The target is a TetR family transcriptional regulator: MSSDSTAEPSRPYHHGDLHAALLETALDLAREGGPAAVSLREVTRRVGVSPAAAYRHVRDREALLRAAAREVQARMVVPMRERRARSDGPADAAARALDRLRGVGLGYIDFALAEPGWFATALLGAGDPPDEGPAHAAPFLELLAALDDCVETGVLSPSRRPGAEFSCWSAVHGCAELLVRGPLRGADAETVRTIAEKVVDDIIAGIR

The starting binder is a nanobody (VHH): EVQLVESGGGLVQAGGSLRLSCVASGITFGYGPLAWYRQPPGNERDWVATIMWIVTWYADSVKGRFTVSRDNAKNTLYLQMNSLEPEDTATYYCWDYYNKIWGQGTLVTVSS

Co-folded model of the target and the binder:
Amino acid sequence: MSSDSTAEPSRPYHHGDLHAALLETALDLAREGGPAAVSLREVTRRVGVSPAAAYRHVRDREALLRAAAREVQARMVVPMRERRARSDGPADAAARALDRLRGVGLGYIDFALAEPGWFATALLGAGDPPDEGPAHAAPFLELLAALDDCVETGVLSPSRRPGAEFSCWSAVHGCAELLVRGPLRGADAETVRTIAEKVVDDIIAGIR
Amino acid sequence: EVQLVESGGGLVQAGGSLRLSCVASGITFGYGPLAWYRQPPGNERDWVATIMWIVTWYADSVKGRFTVSRDNAKNTLYLQMNSLEPEDTATYYCWDYYNKIWGQGTLVTVSS
Repeated sequence: MSSDSTAEPSRPYHHGDLHAALLETALDLAREGGPAAVSLREVTRRVGVSPAAAYRHVRDREALLRAAAREVQARMVVPMRERRARSDGPADAAARALDRLRGVGLGYIDFALAEPGWFATALLGAGDPPDEGPAHAAPFLELLAALDDCVETGVLSPSRRPGAEFSCWSAVHGCAELLVRGPLRGADAETVRTIAEKVVDDIIAGIR
Repeated sequence: EVQLVESGGGLVQAGGSLRLSCVASGITFGYGPLAWYRQPPGNERDWVATIMWIVTWYADSVKGRFTVSRDNAKNTLYLQMNSLEPEDTATYYCWDYYNKIWGQGTLVTVSS
């Protein structure tokens, strides 16, 4: 068996499954080597189909990367939600809303560190086709929901809410970039945790 | 329940103007992005404009002619459409990215 850990690559392609196979292969390549590793030639080679057959499902590399980015963005939401999962956490609604917002920020950073190749791919998916509107990624919508929850429970005043998403997004994304690809890459787990908590806690304090 | 209800559509001559409204009921618009889409007869739904806080985006086909705006006090999203062309004929829908809900649509017909 190949060291690529594919259990049984011999299964024939199923009609209607080809798009999913192309997408999963692109996600595997992106995980290994980031968006630059994703090519239609390598994806079709691994799936075992001709470029012509793949074209009916994926028009070009950019379309494939956009589809991969959307899938990565959906996967990012899981750790963002889990940092505020159904533990016995804080007793009152305001404390739970604050915990949710903090978890969104820390979960975002956690994902970037755990999956740097996918994280880089999610960023490229932000490029929009000219005739389609801006794609508002699921992680960003999760942030908006957490901020609105903070308003609803009194953690954040309505007057401070407009634009808070940009403050939070910029700080958390910048922190993730510094840790993943920037000068702080390779920092030990305790240093990473200390910095991430500092950044998240400071920006939350700053929007209140 | 939660609904988005568009209004302001109708028949207008080419070169004319209309102002569409989209009112949320059963929920207050949050601070997330809101958008207008349109579906020309027999065609797929096309994006028109999006607003998020102070940031706006427009499809190339409407830029300079259409203006998206919102009034949170009235729980309403607006689309001001100027210099209308027959190609603008469509059912217009509002979209709330956060709640993932569509409005019912309002028909705009632009005659030559």

Every structure and binding outcome here comes from a computed prediction, and none from measurement.

## Mutant 1: W53N

W53N is built from the starting design, our first baseline, where W53 in CDR2 rests against target P162, G163 and F166. The mutant is the weaker predicted binder and is set aside. It has no reliable pose, but asparagine plausibly gives up the ring's packing without offering a replacement.

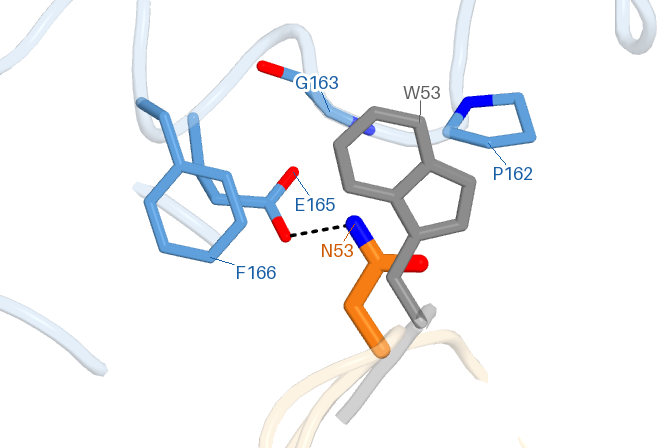
W53N beside target P162, G163, E165 and F166, with the old side chain gray, the new one orange and target residues blue. Dashes in these pictures mark polar contacts in a single prediction; the text follows the consensus of the predictions, so the two can differ.

## Mutant 2: G32A/Y97D

Binder G32 in CDR1 grazes target L144, while Y97 in CDR3 lies against target H136. G32A/Y97D probably impairs binding, according to the prediction, so the baseline stands. With no dependable pose and two simultaneous mutations, we cannot blame either the added methyl group or the added charge.

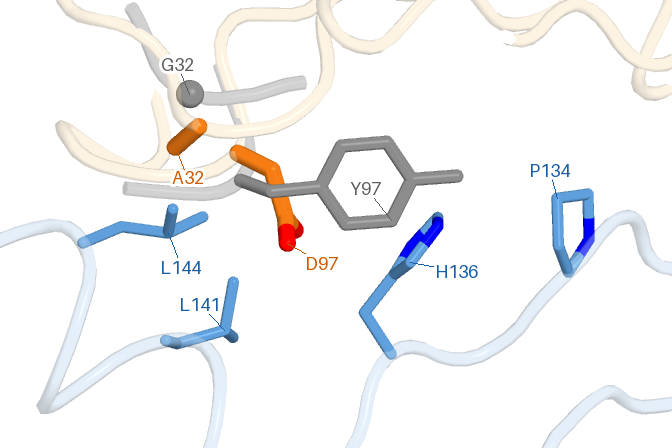
G32A/Y97D near target P134, H136, L141 and L144.

## Mutant 3: Y31W/V55S

Binder Y31 in CDR1 packs against target R161 and P162, and V55 in CDR2 lightly contacts target F166. Y31W/V55S appears to compromise predicted binding severely and is dropped. Its placement is uncertain, so contacts cannot tell us whether the larger ring or the polar serine is responsible.

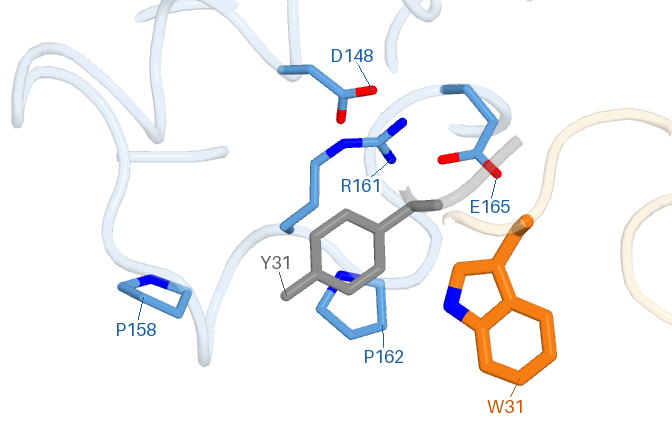
Y31W near target P158, R161 and P162.

## Mutant 4: Y31F/Y97F

These mutations remove the hydroxyls from binder Y31, beside target R161 and P162, and binder Y97, beside target H136. Following Y31F/Y97F, the nanobody is expected to bind about as tightly as the baseline, which stays in place.

Both rings keep their partners, with F31 also reaching target P158 and F97 target A135, though binder W47 loses some packing. Neither hydroxyl seems essential in this setting.

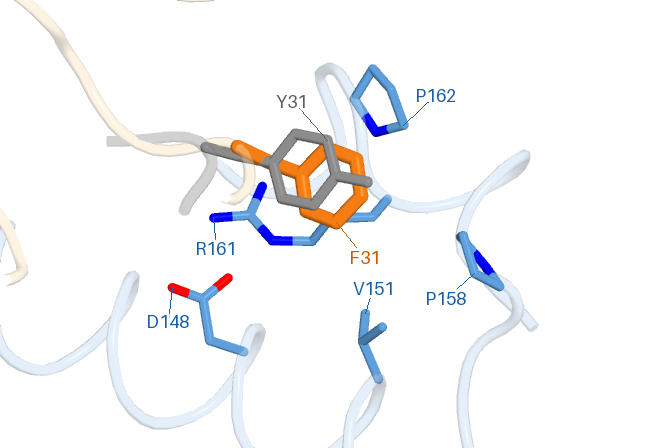
Y31F near target D148, P158, R161 and P162.

## Mutant 5: Y97S

Y97S removes the binder ring that leans on target H136. The modelled complex is likely no tighter or looser than the baseline's, and Y97 stays. Serine only brushes target H136 and L141, suggesting that the ring contributes little in this baseline.

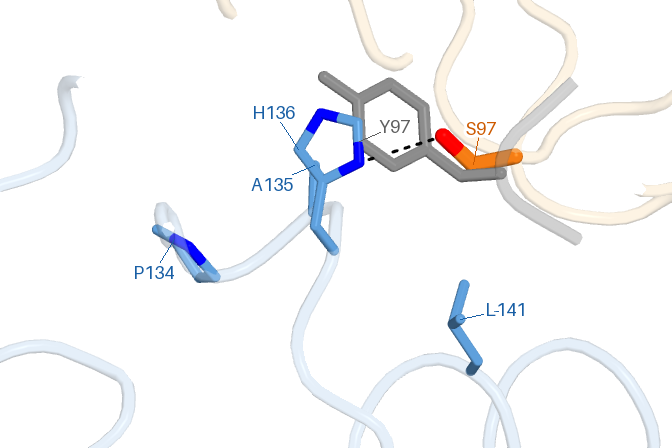
Y97S near target P134, A135, H136 and L141.

## Mutant 6: W53S

W53S puts a small polar residue where the binder's tryptophan covers target P162, G163 and F166. Predicted affinity goes up, and this mutant becomes the baseline.

Serine forms hydrogen bonds with target E165 and the backbone of target G163. Asparagine is also polar yet fares worse here, so the gain probably depends on a short side chain placing its hydroxyl precisely.

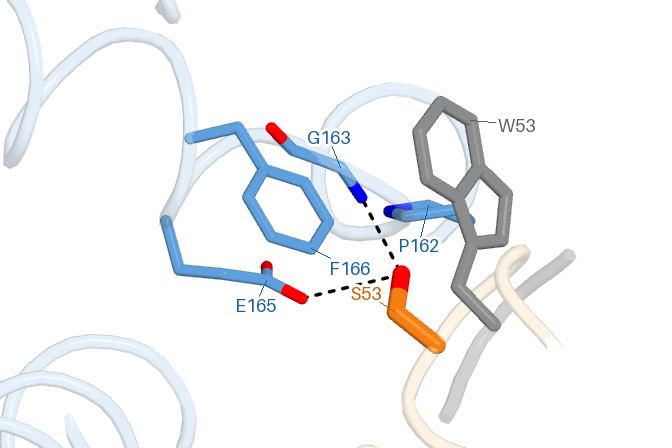
W53S near target P162, G163, E165 and F166.

## Mutant 7: S53R/Y98W

S53R/Y98W is built from the new baseline, where S53 bonds to target G163 and E165, and Y98 in CDR3 contacts target A145. It is predicted to be a much weaker binder and is discarded. No trustworthy pose emerges. Arginine might look like a good partner for E165, but either enlarged side chain could crowd the interface.

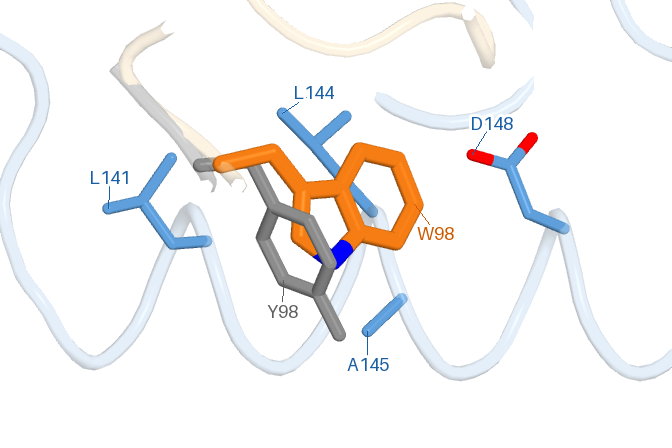
Y98W, laid onto the earlier design's pose, near target L141, L144, A145 and D148.

## Mutant 8: W57N

Binder W57 in CDR2 sits against target P134. W57N probably improves binding in the model and is carried forward with W53S.

Asparagine only skims target D131, E132 and G133. Elsewhere, binder framework residue Y37 gains a hydrogen bond to target E132, and binder M52 and S53 gain packing against target P134 and P162, respectively. The benefit may be indirect: removing a bulky ring could let other residues settle closer.

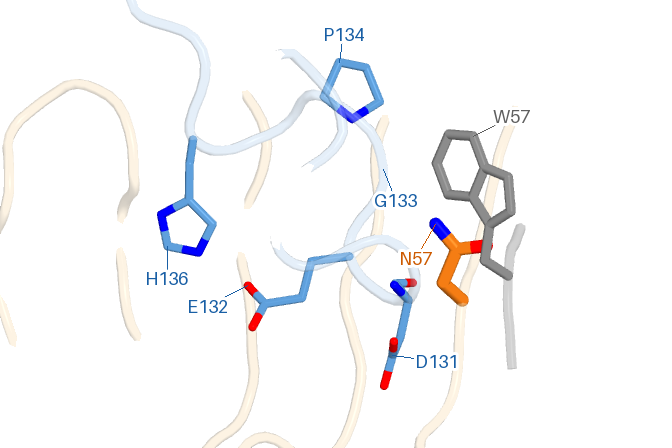
W57N near target D131, E132, G133 and P134.

## Mutant 9: S53N

Binder S53 now touches target P162 as well as bonding to G163 and E165. S53N appears to compromise predicted binding badly, so serine stays. The mutant cannot be placed confidently, but the result echoes W53N: the longer amide probably cannot reproduce serine's hydrogen-bond geometry.

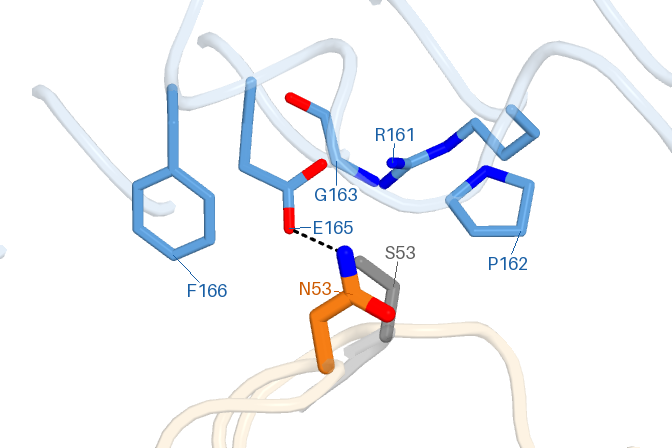
S53N near target P162, G163 and E165.

## Mutant 10: M52Y

Binder M52 in CDR2 nestles against target P134 and F140. Following M52Y, the nanobody is expected to bind less tightly, and methionine is retained. Tyrosine keeps both partners and adds target A135 and F166, so contacts alone do not explain the loss. A flexible chain may simply fit better than a rigid ring.

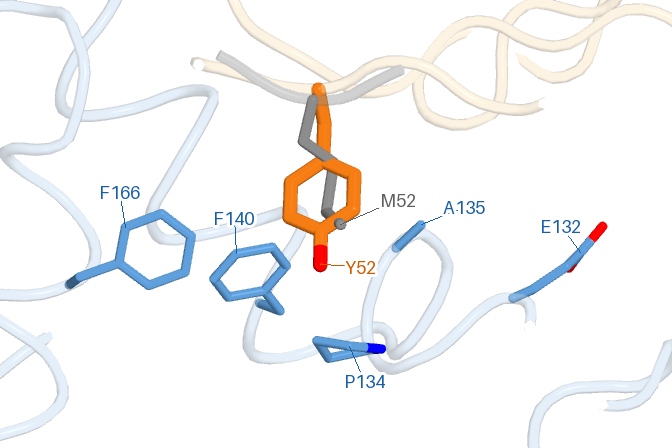
M52Y near target P134, A135, F140 and F166.

## Mutant 11: S53W

S53W restores the original tryptophan in place of the serine bonded to target G163 and E165. The modelled complex is likely far looser, and the baseline holds.

Tryptophan again covers target P162, G163 and F166, but serine's hydrogen bonds vanish. Binder I54 also loses target P162 and G163, and the backbone of binder Y31 loses a hydrogen bond to target D148. The ring seems to pack at its neighbours' expense.

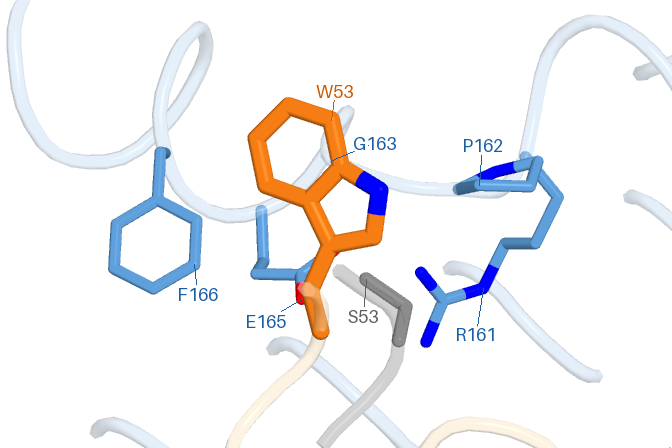
S53W near target P162, G163, E165 and F166.

## Mutant 12: Y31F/G32D

Binder Y31 lies against target R161 and P162 and bonds through its backbone to D148, while binder G32 grazes target L144 and D148. Predicted affinity for Y31F/G32D falls sharply, and neither mutation is kept.

F31 preserves the packing, but the backbone bond disappears, as does a hydrogen bond between binder Y97 and target E132. D32 sits close to the similarly negative target D148. Because Y31F is tolerated in mutant 4, repulsion is the likelier cause, although G32D is not tested alone.

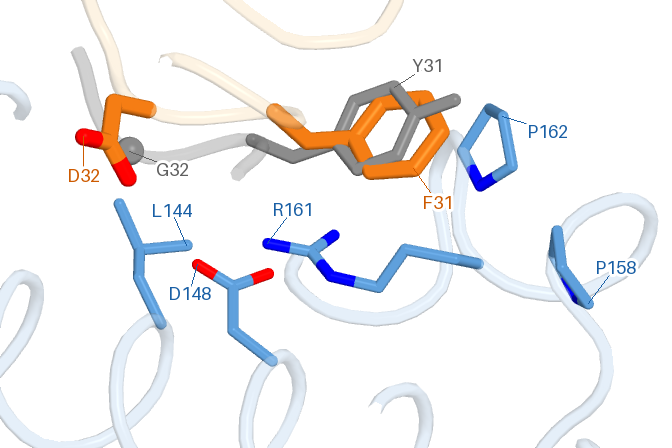
Y31F/G32D near target L144, D148, R161 and P162.

## Mutant 13: I54M/Y98W

I54M/Y98W alters binder I54 in CDR2, which contacts target P162, G163 and F166, and binder Y98, which contacts target L141 and A145. It is by far the weaker predicted binder and is rejected. There is no reliable pose to inspect. Both mutants containing Y98W fare badly, casting suspicion on tryptophan without isolating its effect.

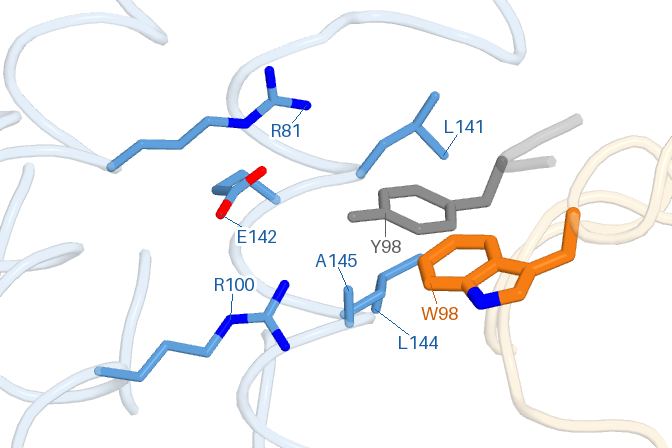
Y98W near target L141, E142, L144 and A145.

## Mutant 14: I54P

I54P changes only the isoleucine lying against target P162, G163 and F166. The prediction is that it probably impairs binding greatly, so I54 remains. The pose is unresolved, but proline constrains the backbone and lacks an amide hydrogen, so it could distort the loop that presents binder S53.

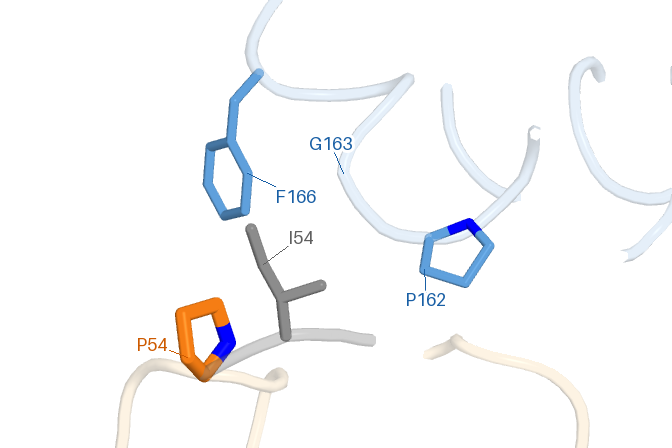
I54P near target P162, G163 and F166.

## Mutant 15: G32E/Y98M

Binder G32 lightly touches target L144 and D148, and binder Y98 rests on target L141 and A145. G32E/Y98M appears to boost predicted binding, and both mutations join the baseline.

M98 keeps tyrosine's partners and adds target L144, while E32 makes no consistent target contact. Binder Y37 gains a hydrogen bond to target H136. Against this, binder Y31 loses its backbone bond to target D148, and binder D60 approaches the like-charged target D131. Methionine plausibly suits this hydrophobic helix face, and glutamate may avoid D148 more easily than aspartate, but neither mutation can be credited separately.

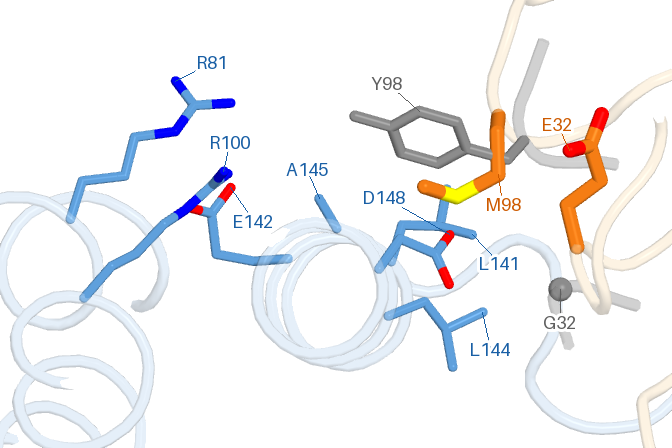
G32E/Y98M near target L141, L144, A145 and D148.

## Mutant 16: Y97M

Binder Y97 now forms a hydrogen bond to target E132 and packs against E132, A135 and H136. With Y97M, the modelled complex is likely much looser, so tyrosine stays.

Methionine retains only target H136. The pose shifts, binder Y37 loses its bonds to target E132 and H136, and binder E32 nears target D148. Since Y97S is neutral in the starting design, tyrosine has probably become important as the polar network around E132 has formed.

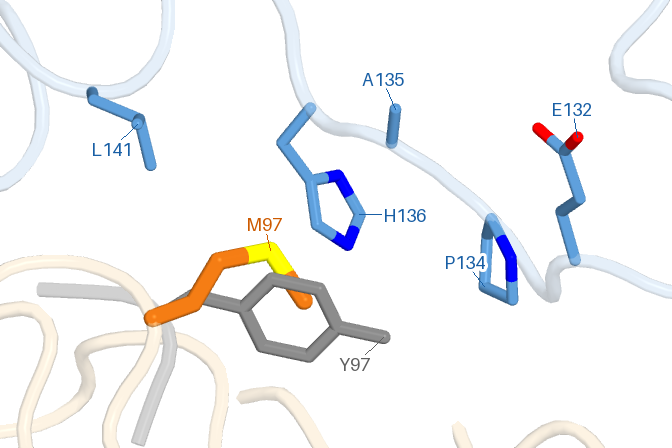
Y97M near target E132, A135 and H136.

## What the predictions favor

The best design carries G32E/W53S/W57N/Y98M and is predicted to bind far better than the start: EVQLVESGGGLVQAGGSLRLSCVASGITFGYEPLAWYRQPPGNERDWVATIMSIVTNYADSVKGRFTVSRDNAKNTLYLQMNSLEPEDTATYYCWDYMNKIWGQGTLVTVSS

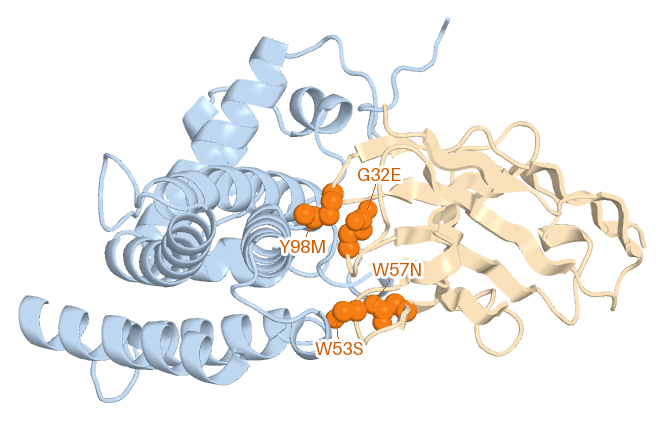
The final complex, with the target pale blue, the binder pale orange and side chains that differ from the start as orange spheres.

The predictions favor serine at binder position 53, bonding to target G163 and E165, beside isoleucine at 54, packing against target P162 and F166. They prefer flexible hydrophobic chains at binder 52, facing target P134 and F140, and probably at 98, facing target L141, L144 and A145. A tyrosine-sized ring at binder 31 covers target R161 and P162.

Around target E132, they favor hydrogen-bonding partners: binder Y37 and Y97, plus a compact asparagine at 57, which reaches the E132 backbone in the final design.

They disfavor tryptophan or asparagine at binder 53, tyrosine at 52, proline at 54 and, once the E132 network exists, methionine at 97. Aspartate at 32 and tryptophan at 31 or 98 also look unfavorable, though that evidence comes only from paired mutations.